The target is sulfite reductase from Thioclava.

Target sequence: MARAIPAQVVSANHLIEGDAIWFTGTGWCRSIAKAQVAETPEDAQVLLAQAQSGAEAARAVSLYLAEVAITPNGPRPTHFREIYRVRSHKTHPQLHEVS

Starting minibinder sequence: SNAEKIIGLVAILNYLKQRRHLRGSPEYKRMARKLHRDMRKLYKFILKDPKFSPRSKKGIKDLIKQAKALQ

Predicted complex (target, then binder):
Amino acid sequence: MARAIPAQVVSANHLIEGDAIWFTGTGWCRSIAKAQVAETPEDAQVLLAQAQSGAEAARAVSLYLAEVAITPNGPRPTHFREIYRVRSHKTHPQLHEVS
Amino acid sequence: SNAEKIIGLVAILNYLKQRRHLRGSPEYKRMARKLHRDMRKLYKFILKDPKFSPRSKKGIKDLIKQAKALQ
């Protein structure tokens, strides 16, 4: 039986504002659905390295790989900590009038 | 601004972290010491700056520890 390998995204906090952000492959965003997904452990390490070395890397802190499930609406968090972090954006709308 | 300054210092931190293979050299050590000192000085102003969230202040404190560890 092959072990299921969870898909992963790079999660972090914004250096100044401190809120949850996710790596898109080229920058950072506040919607996990737009995060770049890595489907293997090898790809996850490459993605993490890209997030650490990109032009916008100085704007993110506390980078880590977070497990996601892939859905028709994009990646969704599978662990309580990441679910909570996604919910924090939805429950503080006055902090998110930036689009 | 303090935000612009800390972004610049974190870019230097990221640069040094990518070049750890040079860590034994006197130049690398000098750069790491200067970075750590500059971040500590700036942190005093960041602590008083309302643009920075409490989580951001904690995160920056952890980055300062990382800068020290590169020495």

No experimental measurements stand behind the structures or binding outcomes described here; all are predictions.

## Mutant 1: position 56

With histidine in place of Ser56, would the binder lose grip on the target? Yes, its predicted grip loosens sharply from that of the starting design, our initial baseline.

Ser56, in the binder's third helix, hydrogen-bonds to the backbone of target Leu15 and Ile16 and rests against Ile16. The mutant has no reliable binding pose. A ring is probably too bulky for a site so close to the target's main chain.

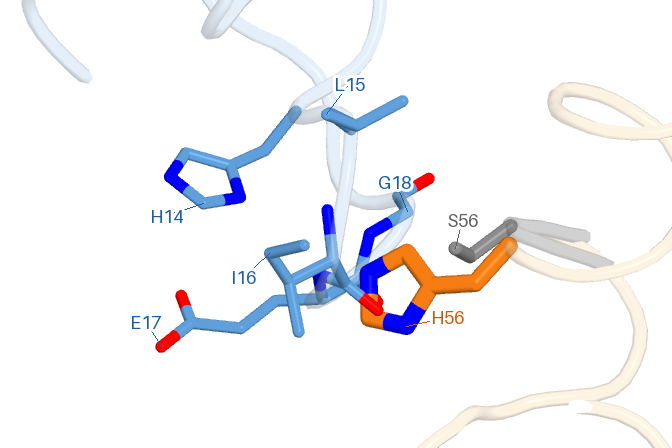
Histidine in place of Ser56, overlaid on the baseline pose near target Leu15 and Ile16, with the old side chain gray, the new one orange and target residues blue. Throughout, dashed lines are the polar contacts of just the one model drawn; only those that persist from model to model count as bonds in the text.

## Mutant 2: position 56

What is the expected effect of threonine in place of Ser56? It is expected to diminish binding greatly.

Threonine keeps the hydroxyl that serine offers to the backbone of target Leu15 and Ile16, yet no dependable pose emerges. Its extra methyl group may crowd the site, and branching near the backbone also suits a helix less well.

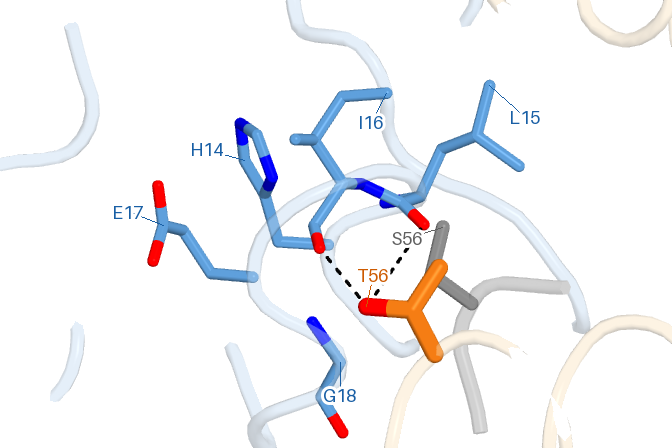
Threonine in place of Ser56, beside target Leu15, Ile16 and Glu17.

## Mutant 3: position 55

Does asparagine in place of Arg55 improve affinity? No, predicted affinity is about steady, and the baseline stays.

Arg55, in the binder's third helix, lies against target Gly18. Asparagine keeps that contact and adds a hydrogen bond to the glycine's backbone. The long, charged side chain seems dispensable in this pose, and the new bond brings no net gain, perhaps because it only replaces one to water.

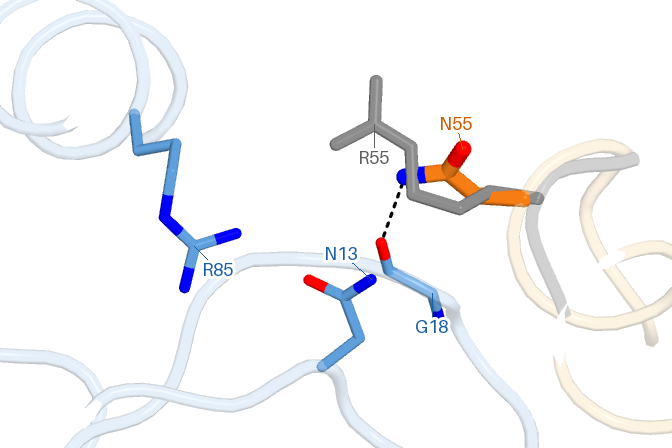
Asparagine in place of Arg55, near target Asn13, Gly18 and Arg85.

## Mutant 4: position 53

Would aspartate in place of Ser53 cost the binder its grip? Yes, the modelled grip is far weaker.

Ser53 sits in the loop before the binder's third helix. Its backbone pairs with that of target Ile16, and it also hydrogen-bonds to the backbone of Glu17. With aspartate, the binder cannot be placed with confidence. A negative charge is plausibly unwelcome beside backbone carbonyls and an acidic target residue.

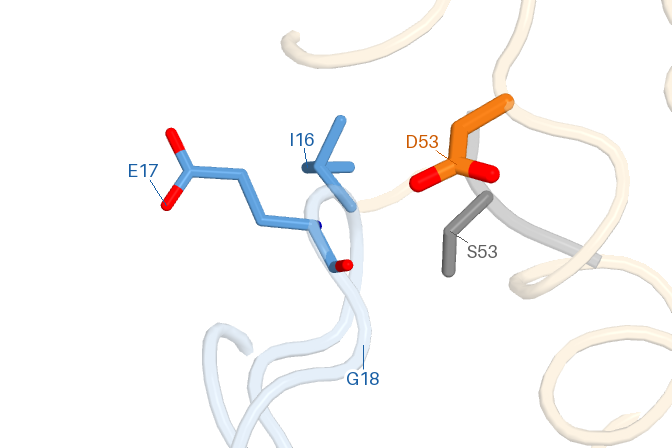
Aspartate in place of Ser53, overlaid on the baseline pose beside target Ile16, Glu17 and Gly18.

## Mutant 5: positions 11 and 56

What should we expect from lysine in place of Ala11 together with alanine in place of Ser56? The pair is expected to enhance binding, and both changes enter the baseline.

Ala11, in the binder's first helix, only grazes target Ala58, whereas the longer lysine packs against it. Ala56 gives up serine's hydrogen bonds but stays against target Ile16. Lysine's reach may help, as may alanine's small size and preference for helices, but neither change can be credited alone. Evidently the design can do without the hydroxyl at 56.

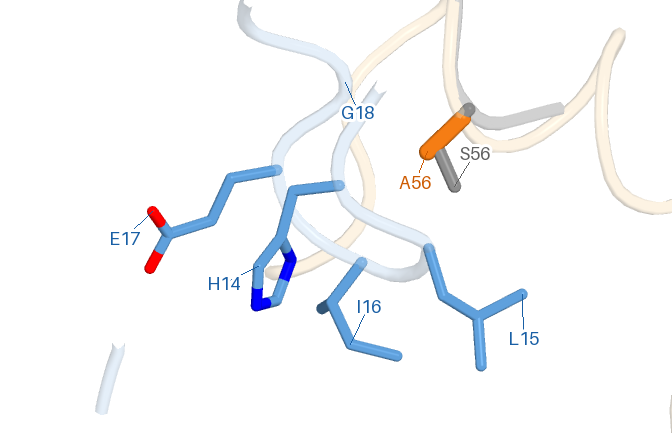
Alanine in place of Ser56, beside target Leu15, Ile16 and Glu17.

## Mutant 6: position 63

Does valine in place of Leu63 raise affinity? No, computed affinity hardly moves, so leucine stays.

Leu63, farther along the binder's third helix, touches target Val61, and valine does the same. A shorter aliphatic side chain appears sufficient for this hydrophobic contact.

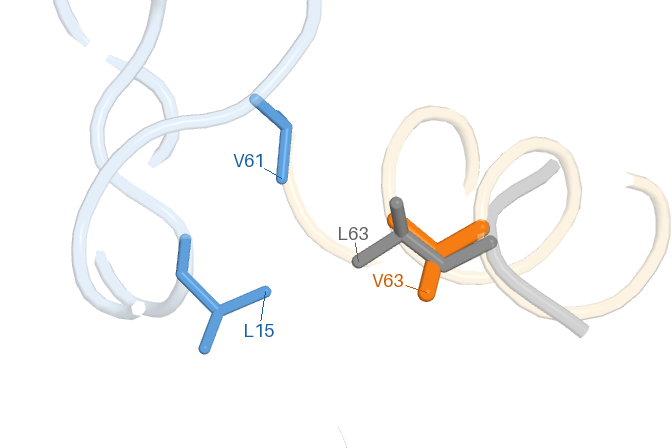
Valine in place of Leu63, near target Leu15 and Val61.

## Mutant 7: position 10

If the binder had isoleucine in place of Val10, would its hold slacken? Yes, the predicted hold is much looser.

Val10, in the binder's first helix, nestles against target Leu15 and Ala58. Isoleucine is just one carbon larger, yet the mutant finds no convincing pose. The space may be too tight for more branched hydrocarbon.

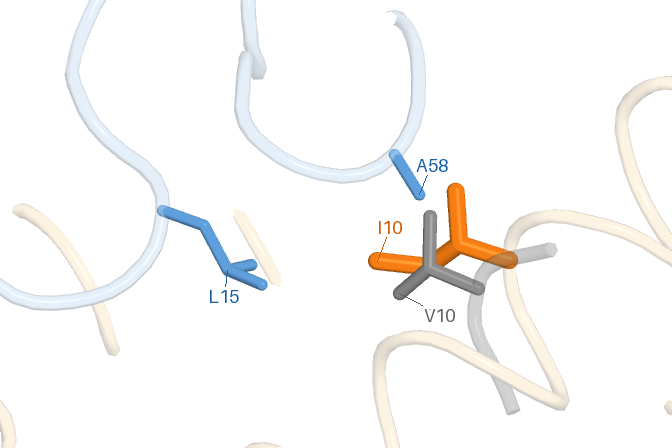
Isoleucine in place of Val10, beside target Leu15 and Ala58.

## Mutant 8: positions 18 and 56

How is binding expected to respond to glutamate in place of Gln18 plus leucine in place of Ala56? It is expected to fall steeply.

In the baseline, Gln18 of the binder's first helix merely brushes target Gln52 and Ser53, while Ala56 sits against target Ile16. The mutant lacks a trustworthy pose. Crowding by leucine would fit the histidine and threonine results at 56, but the new charge at 18 could also contribute.

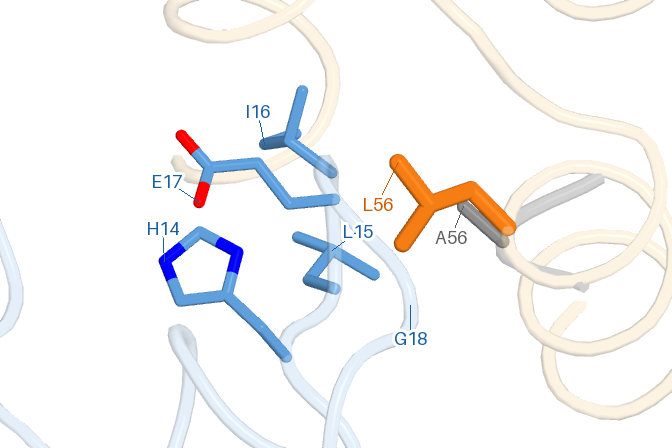
Leucine in place of Ala56, overlaid on the baseline pose near target Leu15, Ile16 and Glu17.

## Mutant 9: position 10

Does asparagine in place of Val10 improve affinity? Yes, predicted affinity improves, and this mutant becomes the baseline.

Valine offers only nonpolar contact with target Leu15 and Ala58. Asparagine lets go of Leu15, stays against Ala58 and hydrogen-bonds to the backbone of target Ala58 and Ala60. A compact amide seems to suit this exposed main chain better than either valine or isoleucine.

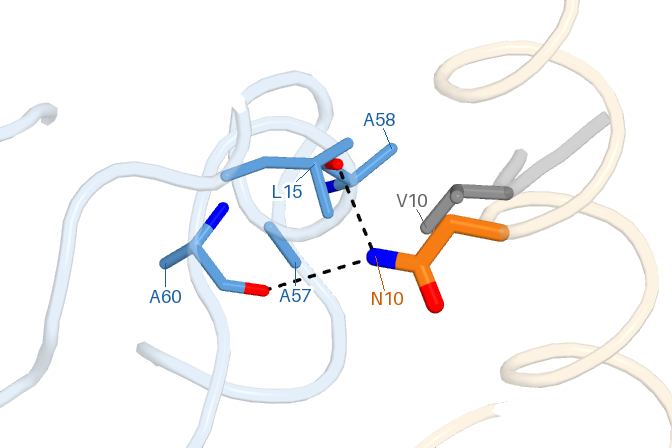
Asparagine in place of Val10, near target Leu15, Ala58 and Ala60.

## Mutant 10: position 63

Would phenylalanine in place of Leu63 loosen the binder's grip? Yes, the computed grip weakens greatly.

The ring keeps leucine's contact with target Val61 and reaches Ser62, but the binder shifts. Among the gains, binder Gln18 hydrogen-bonds to target Gln45 and binder Phe52 meets target Leu15. However, the binder's Asn10 and Lys11 lose their bond and packing, respectively, to target Ala58, and its Ala3 leaves target Ile16. The rigid ring may force a poorer overall fit.

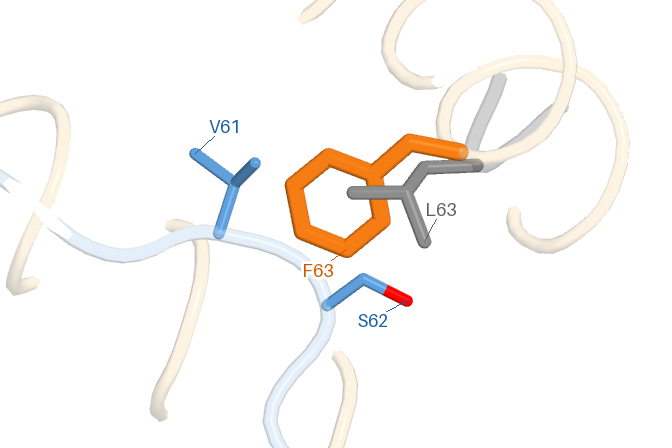
Phenylalanine in place of Leu63, with the old binder overlaid on the new pose near target Val61 and Ser62.

## Mutant 11: position 52

What effect should leucine in place of Phe52 have? Binding is expected to be much weaker.

Phe52, in the binder loop next to Ser53, packs against target Ile16. Leucine is also hydrophobic, but leaves the complex without a credible pose. The broad aromatic face may be needed to cover Ile16 or to hold the loop in shape.

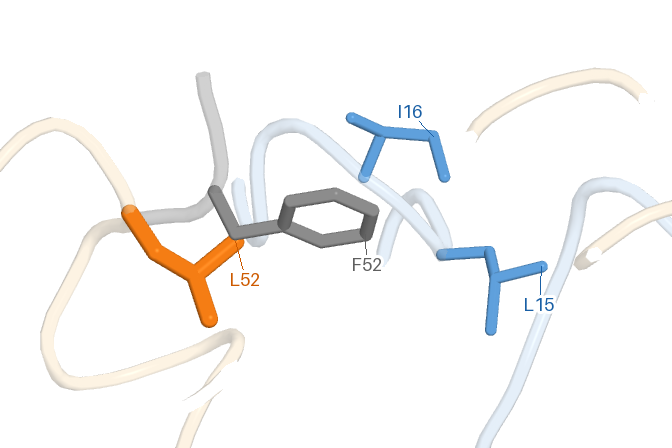
Leucine in place of Phe52, overlaid on the baseline pose beside target Leu15 and Ile16.

## Mutant 12: position 6

Is affinity any higher with leucine in place of Ile6? No, predicted affinity drops, and isoleucine stays.

Either side chain, in the binder's first helix, touches target Leu15. The losses come elsewhere: binder Ser53 no longer pairs its backbone with target Ile16, and binder Ile60 parts from target Leu15. Moving the branch point may disturb how neighboring parts of the binder sit on this loop.

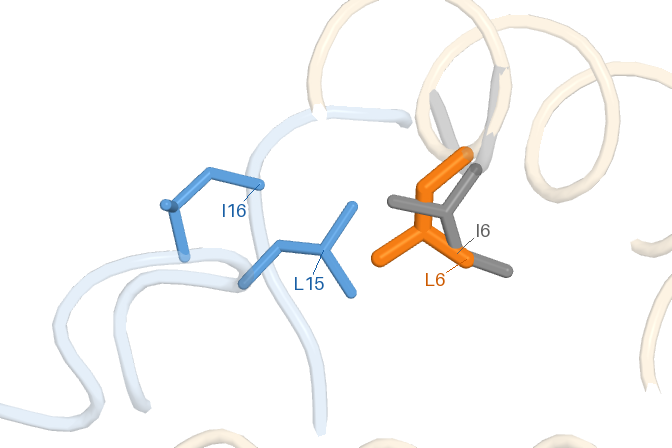
Leucine in place of Ile6, near target Leu15 and Ile16.

## Mutant 13: position 59

With asparagine in place of Gly59, would the binder lose grip? No, its modelled grip tightens, and the change joins the baseline.

Gly59, in the binder's third helix, scarcely reaches target Val61. Asparagine lies against target Asn13 and hydrogen-bonds to the backbone of target Gly18. The pose shifts, bringing binder Ile7 onto target Ala57 and Ala58, and binder Lys11 onto target Gln52. In exchange, the binder's Ala3 and Ile6 leave target Ile16 and Leu15, respectively, and its Asn10 keeps the bond to target Ala60 but loses the one to Ala58.

An amide reaching target backbone is a likely benefit, though the new seating and a firmer helix without glycine may also matter.

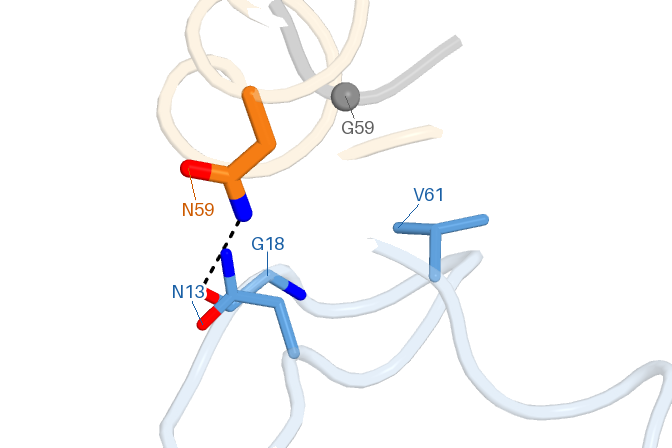
Asparagine in place of Gly59, near target Asn13, Gly18 and Val61.

## Mutant 14: position 10

What is the likely effect of tryptophan in place of Asn10? It is expected to reduce binding severely.

Asparagine's hydrogen bond to the backbone of target Ala60 gives way to packing against target Leu15, Glu56, Arg59 and Val61. The binder moves: its Ile7 trades target Ala57 and Ala58 for Arg59, and its Lys11 trades target Gln52 for Glu56. The large ring seems to push the first helix out of position, and the wider contact does not compensate.

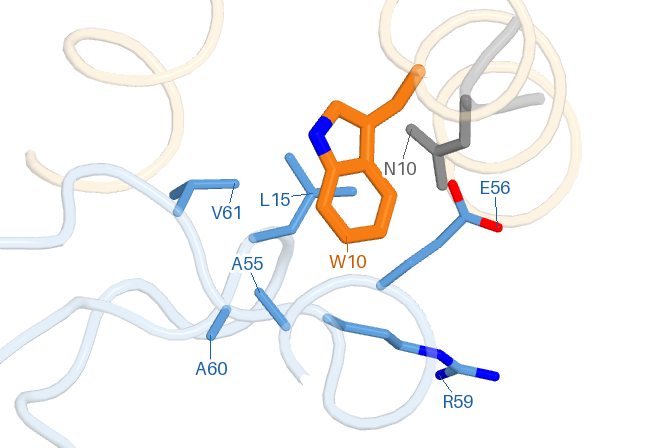
Tryptophan in place of Asn10, with the old binder overlaid on the new pose near target Leu15, Glu56, Arg59, Ala60 and Val61.

## Mutant 15: position 63

Does methionine in place of Leu63 improve affinity? No, predicted affinity is essentially unchanged, and the baseline stands.

Leucine now touches target Val61 and Ser62, while methionine keeps only Val61. As with valine, a nonaromatic hydrophobic side chain against Val61 appears to be enough.

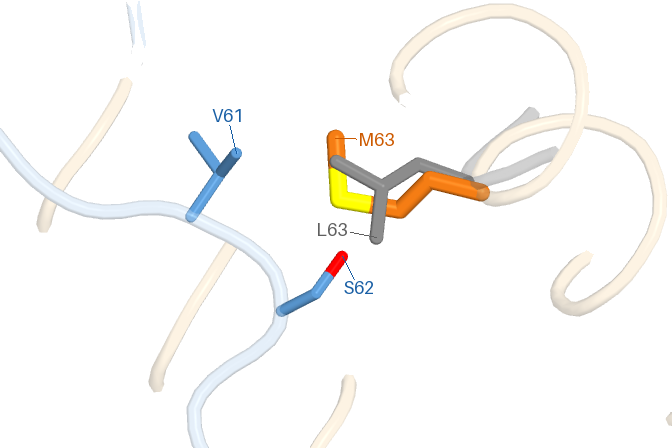
Methionine in place of Leu63, beside target Val61 and Ser62.

## Mutant 16: positions 47 and 55

Would lysine in place of Leu47, combined with alanine in place of Arg55, loosen the grip? Yes, the predicted grip loosens, and neither change is kept.

Position 47, in the binder's second helix, has no consistent target contact with either residue. Arg55 now lies against target Gly18 and Asp19, while alanine reaches only Gly18. The pose shifts, so that binder Ile6 and Ile60 return to target Leu15, but binder Ile7 leaves target Ala57 and Ala58, and binder Lys11 leaves target Gln52.

Losing a positive charge near Asp19 may hurt, although asparagine was tolerated at 55 in an earlier pose. Lysine at 47 might instead unsettle the binder's fold; this mutant cannot separate the two.

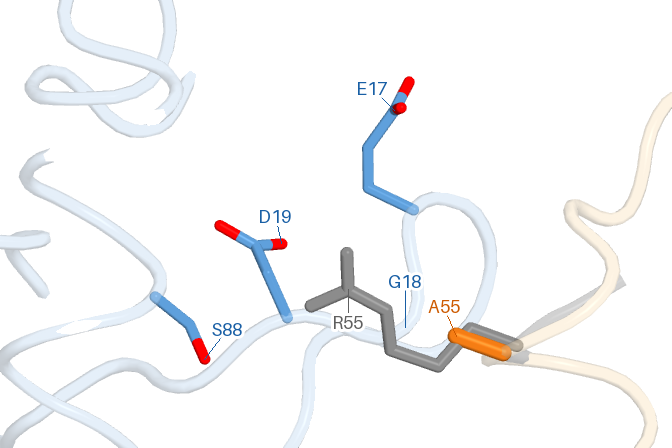
Alanine in place of Arg55, near target Glu17, Gly18 and Asp19.

## What this target wants

The best design overall is mutant 13, which carries Asn10, Lys11, Ala56 and Asn59. It has a confidently modelled interface and is predicted to bind far better than the starting design.

Final sequence: SNAEKIIGLNKILNYLKQRRHLRGSPEYKRMARKLHRDMRKLYKFILKDPKFSPRAKKNIKDLIKQAKALQ

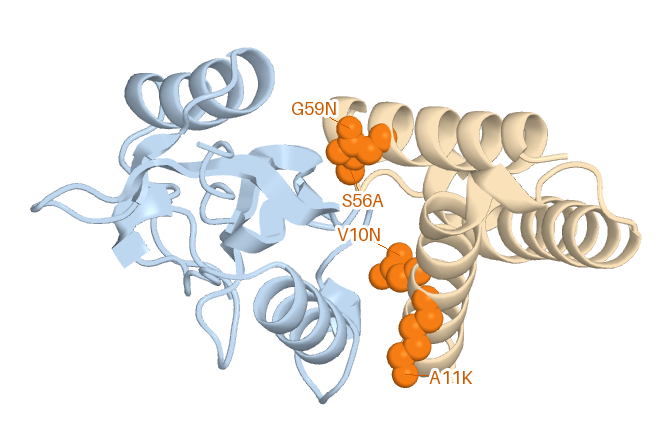
The whole final complex, with the target pale blue, the binder pale orange and side chains that differ from the start as orange spheres.

The predictions favor compact polar side chains that reach the target's exposed loop backbone. Binder Asn10 bonds to target Ala60, Asn59 to Gly18, and Ser53 to Ile16 and Glu17. Binder Asn14 likewise bonds to the backbone of target Leu63, though it was never varied, and binder Gln18 adds a bond to target Gln45.

Around these bonds, the predictions favor closely fitted packing. Target Leu15 and Ile16 take the binder's aromatic Phe52, with a small residue at 56 against Ile16. The binder's Ile6 and Ile7 cover target Ala58, and its Lys11 rests on target Gln52. Binder position 63 accepts leucine, valine or methionine against target Val61, and 55, beside target Gly18, tolerates arginine or asparagine.

In the binder, the predictions argue against anything larger than serine at 56, aspartate at 53, isoleucine or tryptophan at 10, phenylalanine at 63, and leucine at 6 or 52. On this target, a side chain's shape and access to the backbone appear to matter more than how much surface it touches.